A tryptophan lay beside a mostly helical, largely nonpolar stretch of the target, an HD domain-containing protein from Nitratireductor. A 74-residue minibinder was modelled against this site through its first and third helices. All structures and effects described here were computed by structure prediction, and binding was never measured.

Target sequence: MNPFQQMIVLQAEAVATVAHSAIGQKRRYTDEPYINHPRAVVELVKQAKDVDHEMIAAAWMHDVLEDTHVTHEQIHDWFGPGIYKMVADLTNCPLELGNRQTRFEINRDRLAISSPRVKTIKVCDLIHNTSSIVEHDPKFAKLYLKEKRELLEVALREADLCLWAQAYGMVQ

Starting binder: MSKDKKKIAKEIFKVIKKLLKLLPDEDDDAIDEFEEALKKFGADNPDDPDSEERFRFLDVVMKKVKKFREKYMR

In silico complex, binder last:
Amino acid sequence: MNPFQQMIVLQAEAVATVAHSAIGQKRRYTDEPYINHPRAVVELVKQAKDVDHEMIAAAWMHDVLEDTHVTHEQIHDWFGPGIYKMVADLTNCPLELGNRQTRFEINRDRLAISSPRVKTIKVCDLIHNTSSIVEHDPKFAKLYLKEKRELLEVALREADLCLWAQAYGMVQ
Amino acid sequence: MSKDKKKIAKEIFKVIKKLLKLLPDEDDDAIDEFEEALKKFGADNPDDPDSEERFRFLDVVMKKVKKFREKYMR
Repeated sequence: MNPFQQMIVLQAEAVATVAHSAIGQKRRYTDEPYINHPRAVVELVKQAKDVDHEMIAAAWMHDVLEDTHVTHEQIHDWFGPGIYKMVADLTNCPLELGNRQTRFEINRDRLAISSPRVKTIKVCDLIHNTSSIVEHDPKFAKLYLKEKRELLEVALREADLCLWAQAYGMVQ
Repeated sequence: MSKDKKKIAKEIFKVIKKLLKLLPDEDDDAIDEFEEALKKFGADNPDDPDSEERFRFLDVVMKKVKKFREKYMR
């Protein structure tokens, strides 16, 4: 990465670190600082064959619009339309749009038309979340695994092949 | 003050300091503005995890970094 690309990645890390800490967010099952989730997702994304600095920045911020007080306008203004689009595509629909099945279908369909770069980030997100849920919430894991298997099959096939295969093996 | 809030504050300072290392040495006024913003963030406010100050600080820092990017990416 050149220095300007490194600056963009560090900006994204700073946004995620400050924004998640400002709301006191913790990981659900381990109660550790939430920032450990985007950090782990970034490390997985770096394994993708065609990874670029925009993917790394979007991976850092993939939960920022969903979980924190940072706005769509702020991400767009700070990072431009390309990175903003990826973060927006990674953001789940609002809870009030429907029940769990309706929201799953809305989110699945949005991801199905997203770029291969976005799909790769989502696959990495699934890899990190799946191990935690299976270990700590086995009752919920059955529903979770079914949903994520469908998501991988229907919406995420164009992701990085090795990462996709890893995620698909974990959700069987 | 909990150990968790102290650890989170240290992580925030580490990330902001990494950004400072990428600033060009020749732009002393912008470096001074960044260091002043970092000092304000260093003010200990351990009992306010949803502090509007943290979001205002973030906006200030990100706007300054955007200004540097535009200056050097032309």

Each mutant was made from, and compared with, the template, meaning the best design up to that point.

## I12F and V15I

Binder Ile12 touched target Val18, and binder Val15 touched target Glu13, Ala14 and Thr17. Predicted binding was improved, and both substitutions entered the template. Phe12 added target Ala14, while Ile15 exchanged Thr17 for Leu10. The larger side chains probably covered this helix more fully.

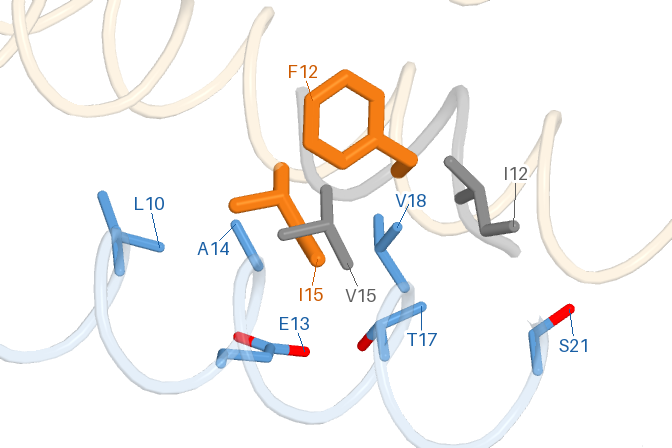
V15I and I12F near target Leu10, Ala14 and Val18, with old side chains gray, new ones orange and target residues blue. Each close-up shows one of several predicted models, with close polar atoms joined by dashes; only those that persist from model to model count as bonds in the text.

## M62I and R69Y

Binder Met62 lay against target Gln11, Val15, Trp78 and Phe79. Binder Arg69 touched target Phe4, Met7 and Ile8 and hydrogen-bonded to Gln11. Predicted binding was sharply reduced, and the model could not place the binder reliably. Either position may have needed a long, flexible side chain.

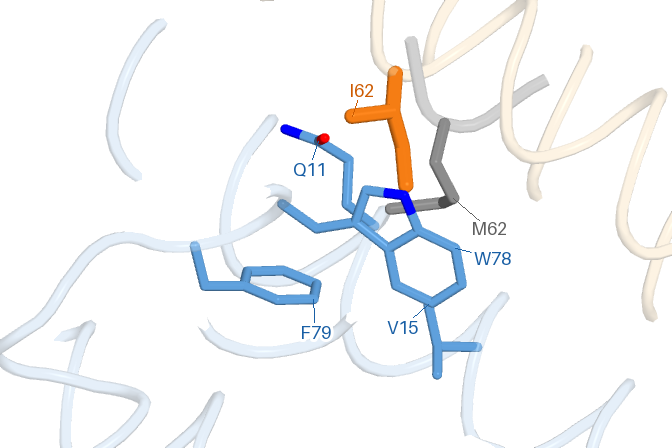
M62I with target Gln11, Val15, Trp78 and Phe79.

## F55Y and Y72F

Binder Phe55 rested on target Ala22 and Val70, while binder Tyr72 had no persistent contact. Predicted binding was essentially unchanged, so the template stayed. Tyr55 hydrogen-bonded to the backbone of target Ala19 and His69, and Phe72 reached target Pro3 and Phe4. The cost of burying a hydroxyl may have offset these gains.

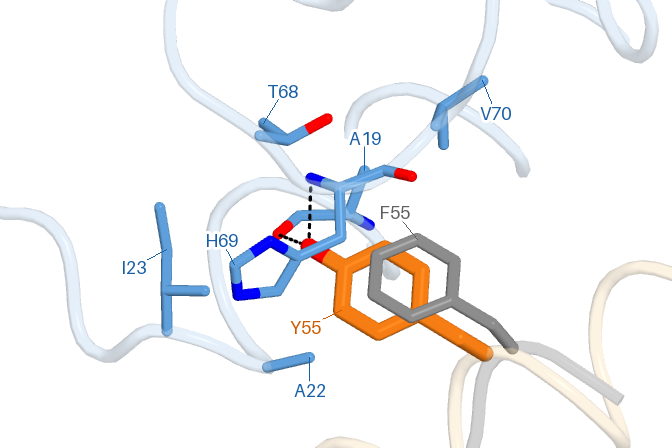
F55Y with target Ala19, Ala22, His69 and Val70.

## F55L and L58E

Binder Phe55 covered target Ala22 and Val70, and binder Leu58 covered target Val15 and Val18. This pair greatly reduced predicted binding and left no dependable model of the complex. A carboxylate against two valines was a likely cause, though losing the aromatic ring may also have mattered.

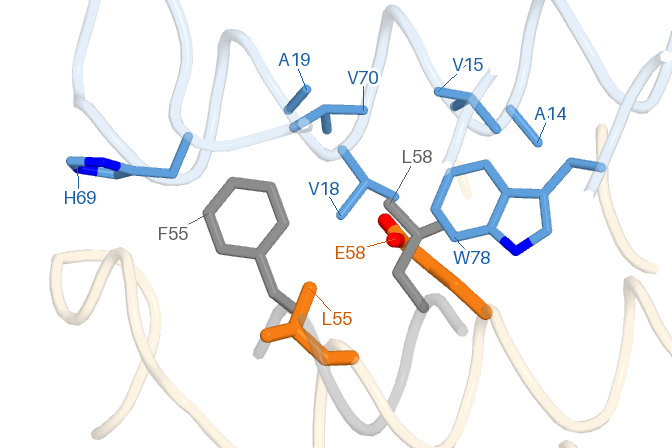
L58E and F55L with target Val15, Val18 and Val70.

## L19K and V65D

Binder Leu19 contacted target Met7 and Leu10, and binder Val65 contacted target Gln11. Predicted binding was severely reduced, with the binder's position left uncertain. Both substitutions put charges where nonpolar groups had packed, which probably made burial costly.

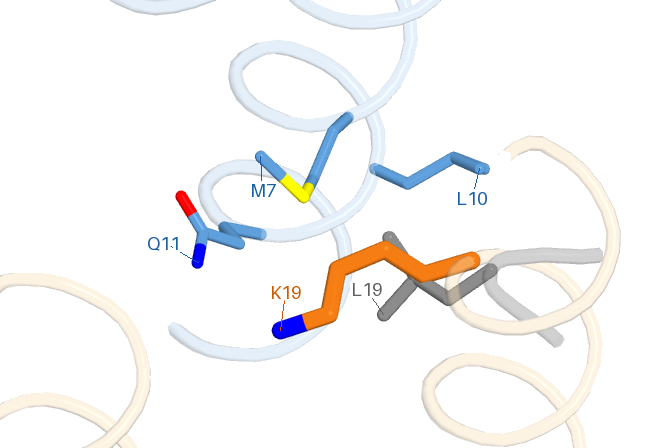
L19K with target Met7, Leu10 and Gln11.

## D59Q and K63D

Binder Asp59 hydrogen-bonded to target Trp78, whereas binder Lys63 made no lasting contact. The mutant improved predicted binding and became the template. Gln59 kept the hydrogen bond and also packed against the ring, while Asp63 still lacked a stable partner. Glutamine's longer, neutral side chain may have suited the tryptophan better.

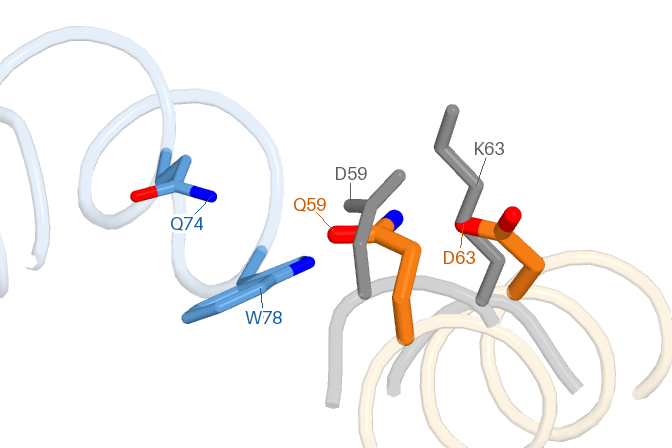
D59Q and K63D with target Gln74 and Trp78.

## L19I and Y72L

Binder Leu19 touched target Met7, Leu10 and Gln11, and binder Tyr72 had no regular partner. Predicted binding was improved, and both substitutions were kept. Ile19 retained only Leu10 and Gln11, and Leu72 made no consistent contact. Binder Arg54 and Phe55 gained target Val18, while binder Met73 lost target Phe4. The binder may have settled differently, but the contacts gave no clear explanation.

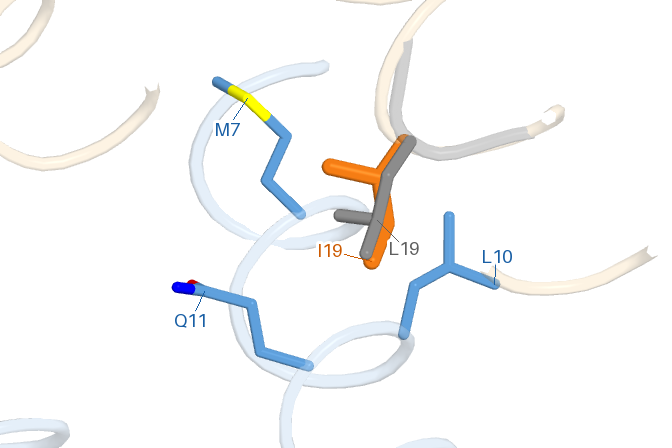
L19I with target Met7, Leu10 and Gln11.

## F12Y and R69M

Binder Phe12 sat on target Ala14 and Val18. Binder Arg69 touched target Phe4 and hydrogen-bonded to Gln11. Predicted binding was much reduced, and no trustworthy complex emerged. Tyrosine brought a hydroxyl to a nonpolar patch, and methionine could not replace arginine's hydrogen bonding; either could have been responsible.

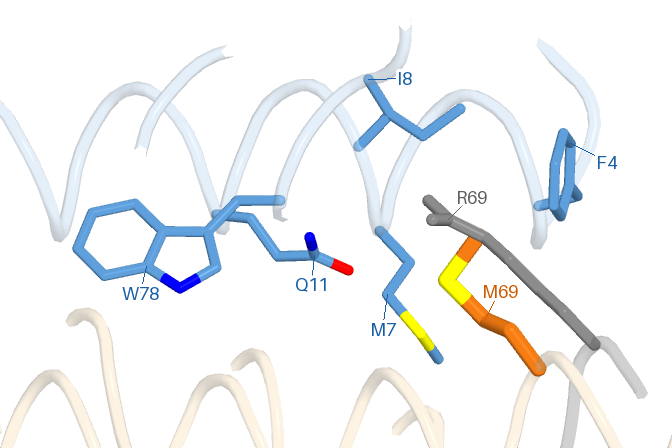
R69M with target Phe4, Met7, Ile8, Gln11 and Trp78.

## E11V and L58W

Binder Glu11 formed a salt bridge with target Arg39, and binder Leu58 touched target Val15. Together the substitutions strongly reduced predicted binding. Val11 only grazed target Thr17 and Arg39. Trp58 lay on target Val18, which binder Arg54 and Phe55 no longer touched. Loss of the charge pair and crowding by the large ring were both plausible causes.

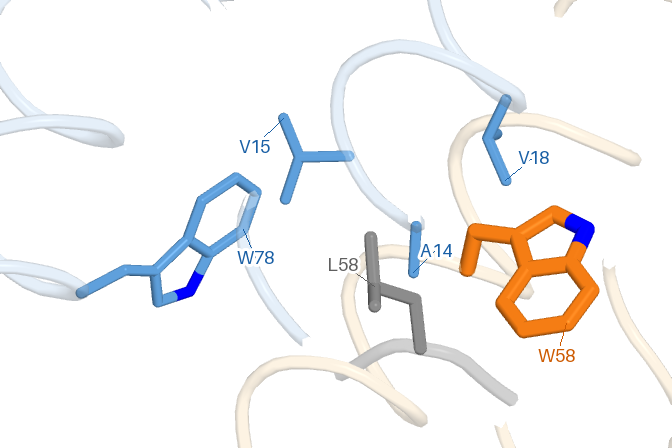
L58W with target Ala14, Val15, Val18 and Trp78.

## L22Y and L23I

Binder Leu22 contacted target Gln6 and Met7, and binder Leu23 just brushed Met7. The mutant left predicted binding about unchanged and was not kept. Tyr22 packed against target Pro3, Met7 and Leu10 and hydrogen-bonded to Gln6, while Ile23 remained marginal. The contacts did not explain why this wider coverage brought no benefit.

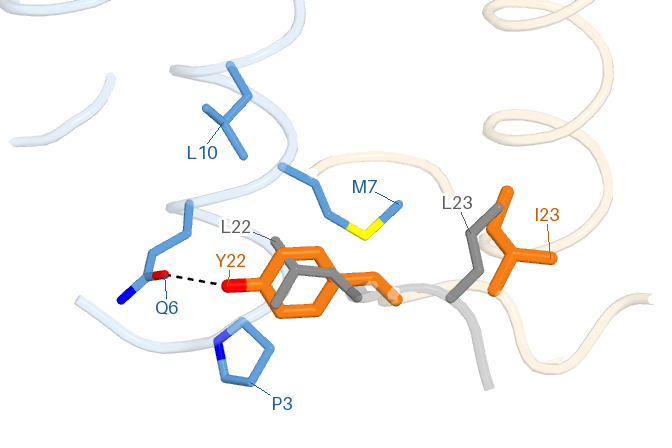
L22Y and L23I with target Pro3, Gln6, Met7 and Leu10.

## E11D and F12Q

Binder Glu11 paired with target Arg39, next to binder Phe12 on target Ala14 and Val18. Predicted binding was reduced. Asp11 lost the salt bridge, probably because it was too short. Gln12 touched target Thr17 and Val18 and hydrogen-bonded to Ser21, but may have been a poor substitute for a nonpolar ring.

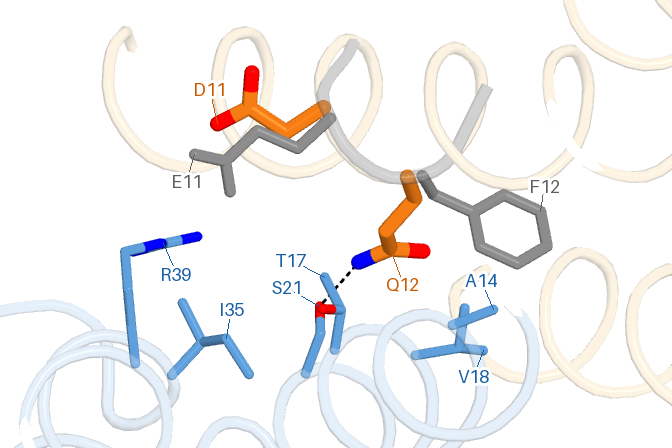
F12Q and E11D with target Ala14, Val18, Ser21 and Arg39.

## K66R and F68E

Binder Lys66 made only glancing contact with target Asp77, and binder Phe68 lay against target Met7. These substitutions reduced predicted binding. Arg66 merely skimmed target Asp77 and Trp78, and Glu68 had no stable contact. Uncovering the methionine without gaining a salt bridge may have explained the loss.

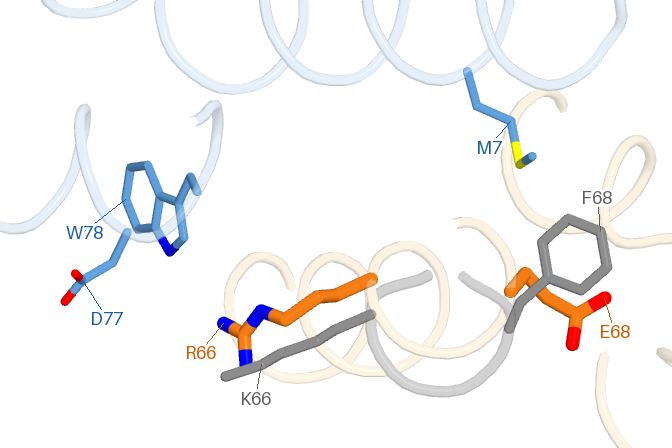
K66R and F68E with target Met7, Asp77 and Trp78.

## V65L and K66A

Binder Val65 touched target Met7 and Gln11, while binder Lys66 hardly reached target Asp77. With predicted binding improved, this mutant became the template. Leu65 kept the same partners, and Ala66 had none. Elsewhere, binder Ser51 gained a hydrogen bond to the backbone of target Ala22. Leucine may have filled the space better, and both new residues favor helices.

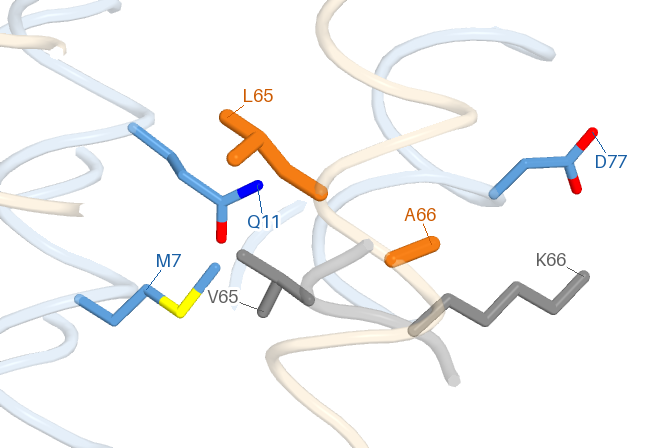
V65L and K66A with target Met7, Gln11 and Asp77.

## E11D and R69N

Binder Glu11 held its salt bridge to target Arg39. Binder Arg69 lay along target Phe4, Met7 and Ile8, hydrogen-bonding to Gln11 and the Trp78 backbone. Predicted binding was reduced in this mutant. Asp11 scarcely met Arg39, and Asn69 kept only Phe4 and the Gln11 bond. Both replacements probably lacked the necessary reach.

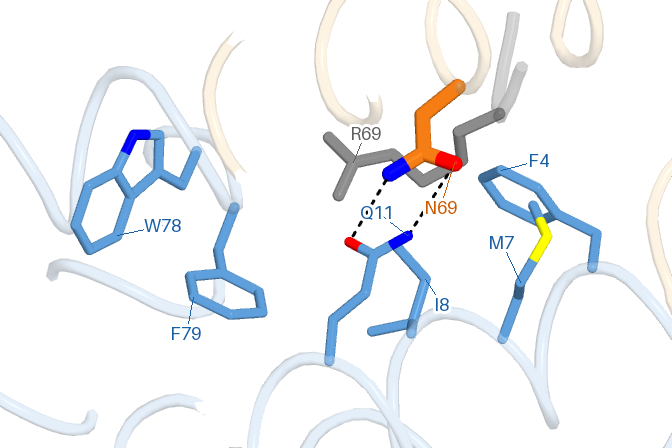
R69N with target Phe4, Met7, Ile8, Gln11 and Trp78.

## K18E, P24A and E26I

Binder Lys18 touched target Leu10, while binder Pro24 and Glu26 had no sustained contacts. The three substitutions improved predicted binding and were retained. Glu18 still touched Leu10, Ala24 remained without a partner, and Ile26 packed against target Pro3 and Phe4. This new nonpolar contact may have helped, as may removing a proline from the helix.

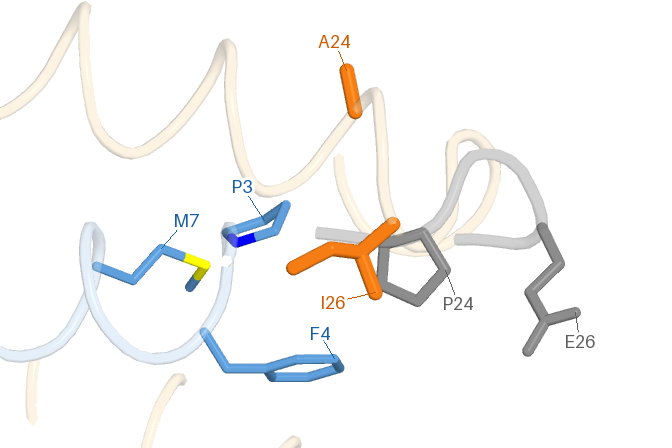
E26I and P24A with target Pro3, Phe4 and Met7, with the old binder superimposed on the new pose.

## The final design

The best design carried I12F, V15I, K18E, L19I, P24A, E26I, D59Q, K63D, V65L, K66A and Y72L. Its interface was confidently modelled, and its predicted binding was greatly improved over the start.

Final binder: MSKDKKKIAKEFFKIIKEILKLLADIDDDAIDEFEEALKKFGADNPDDPDSEERFRFLQVVMDKLAKFREKLMR

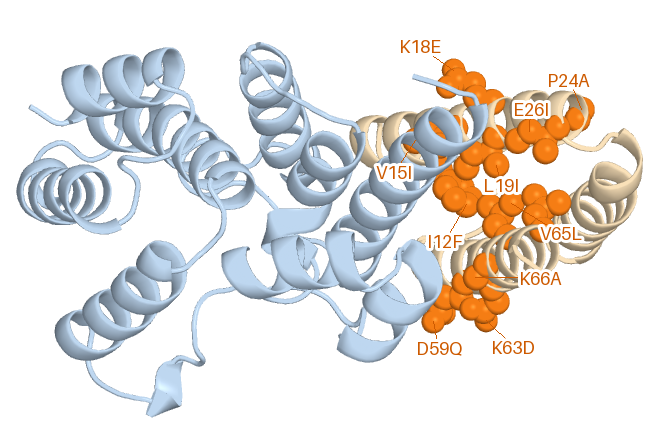
The final complex, with the target pale blue, the binder pale orange and side chains that differ from the start as orange spheres.

## What the predictions favored

Substitutions were always made in groups, so individual preferences were inferred. The predictions favored nonpolar side chains along the target surface from Pro3 to Ala22: Phe12, Ile15, Ile19, Leu22 and Ile26 on the binder's first helix, and Leu58, Met62 and Leu65 on its third, with an aromatic ring at position 55.

Long polar side chains suited the edges. Binder Glu11 reached target Arg39, and binder Arg69 combined packing with a hydrogen bond to target Gln11. In the final model, binder Gln59 packed on target Trp78 and hydrogen-bonded to Gln74, while binder Asp63 hydrogen-bonded to Trp78.

The predictions argued against charges at binder positions 19, 58, 65 and 68, polar groups at 12, tryptophan at 58, isoleucine at 62, and replacing Glu11 or Arg69. Tyrosines that added hydrogen bonds at 22 and 55 came with no predicted gain.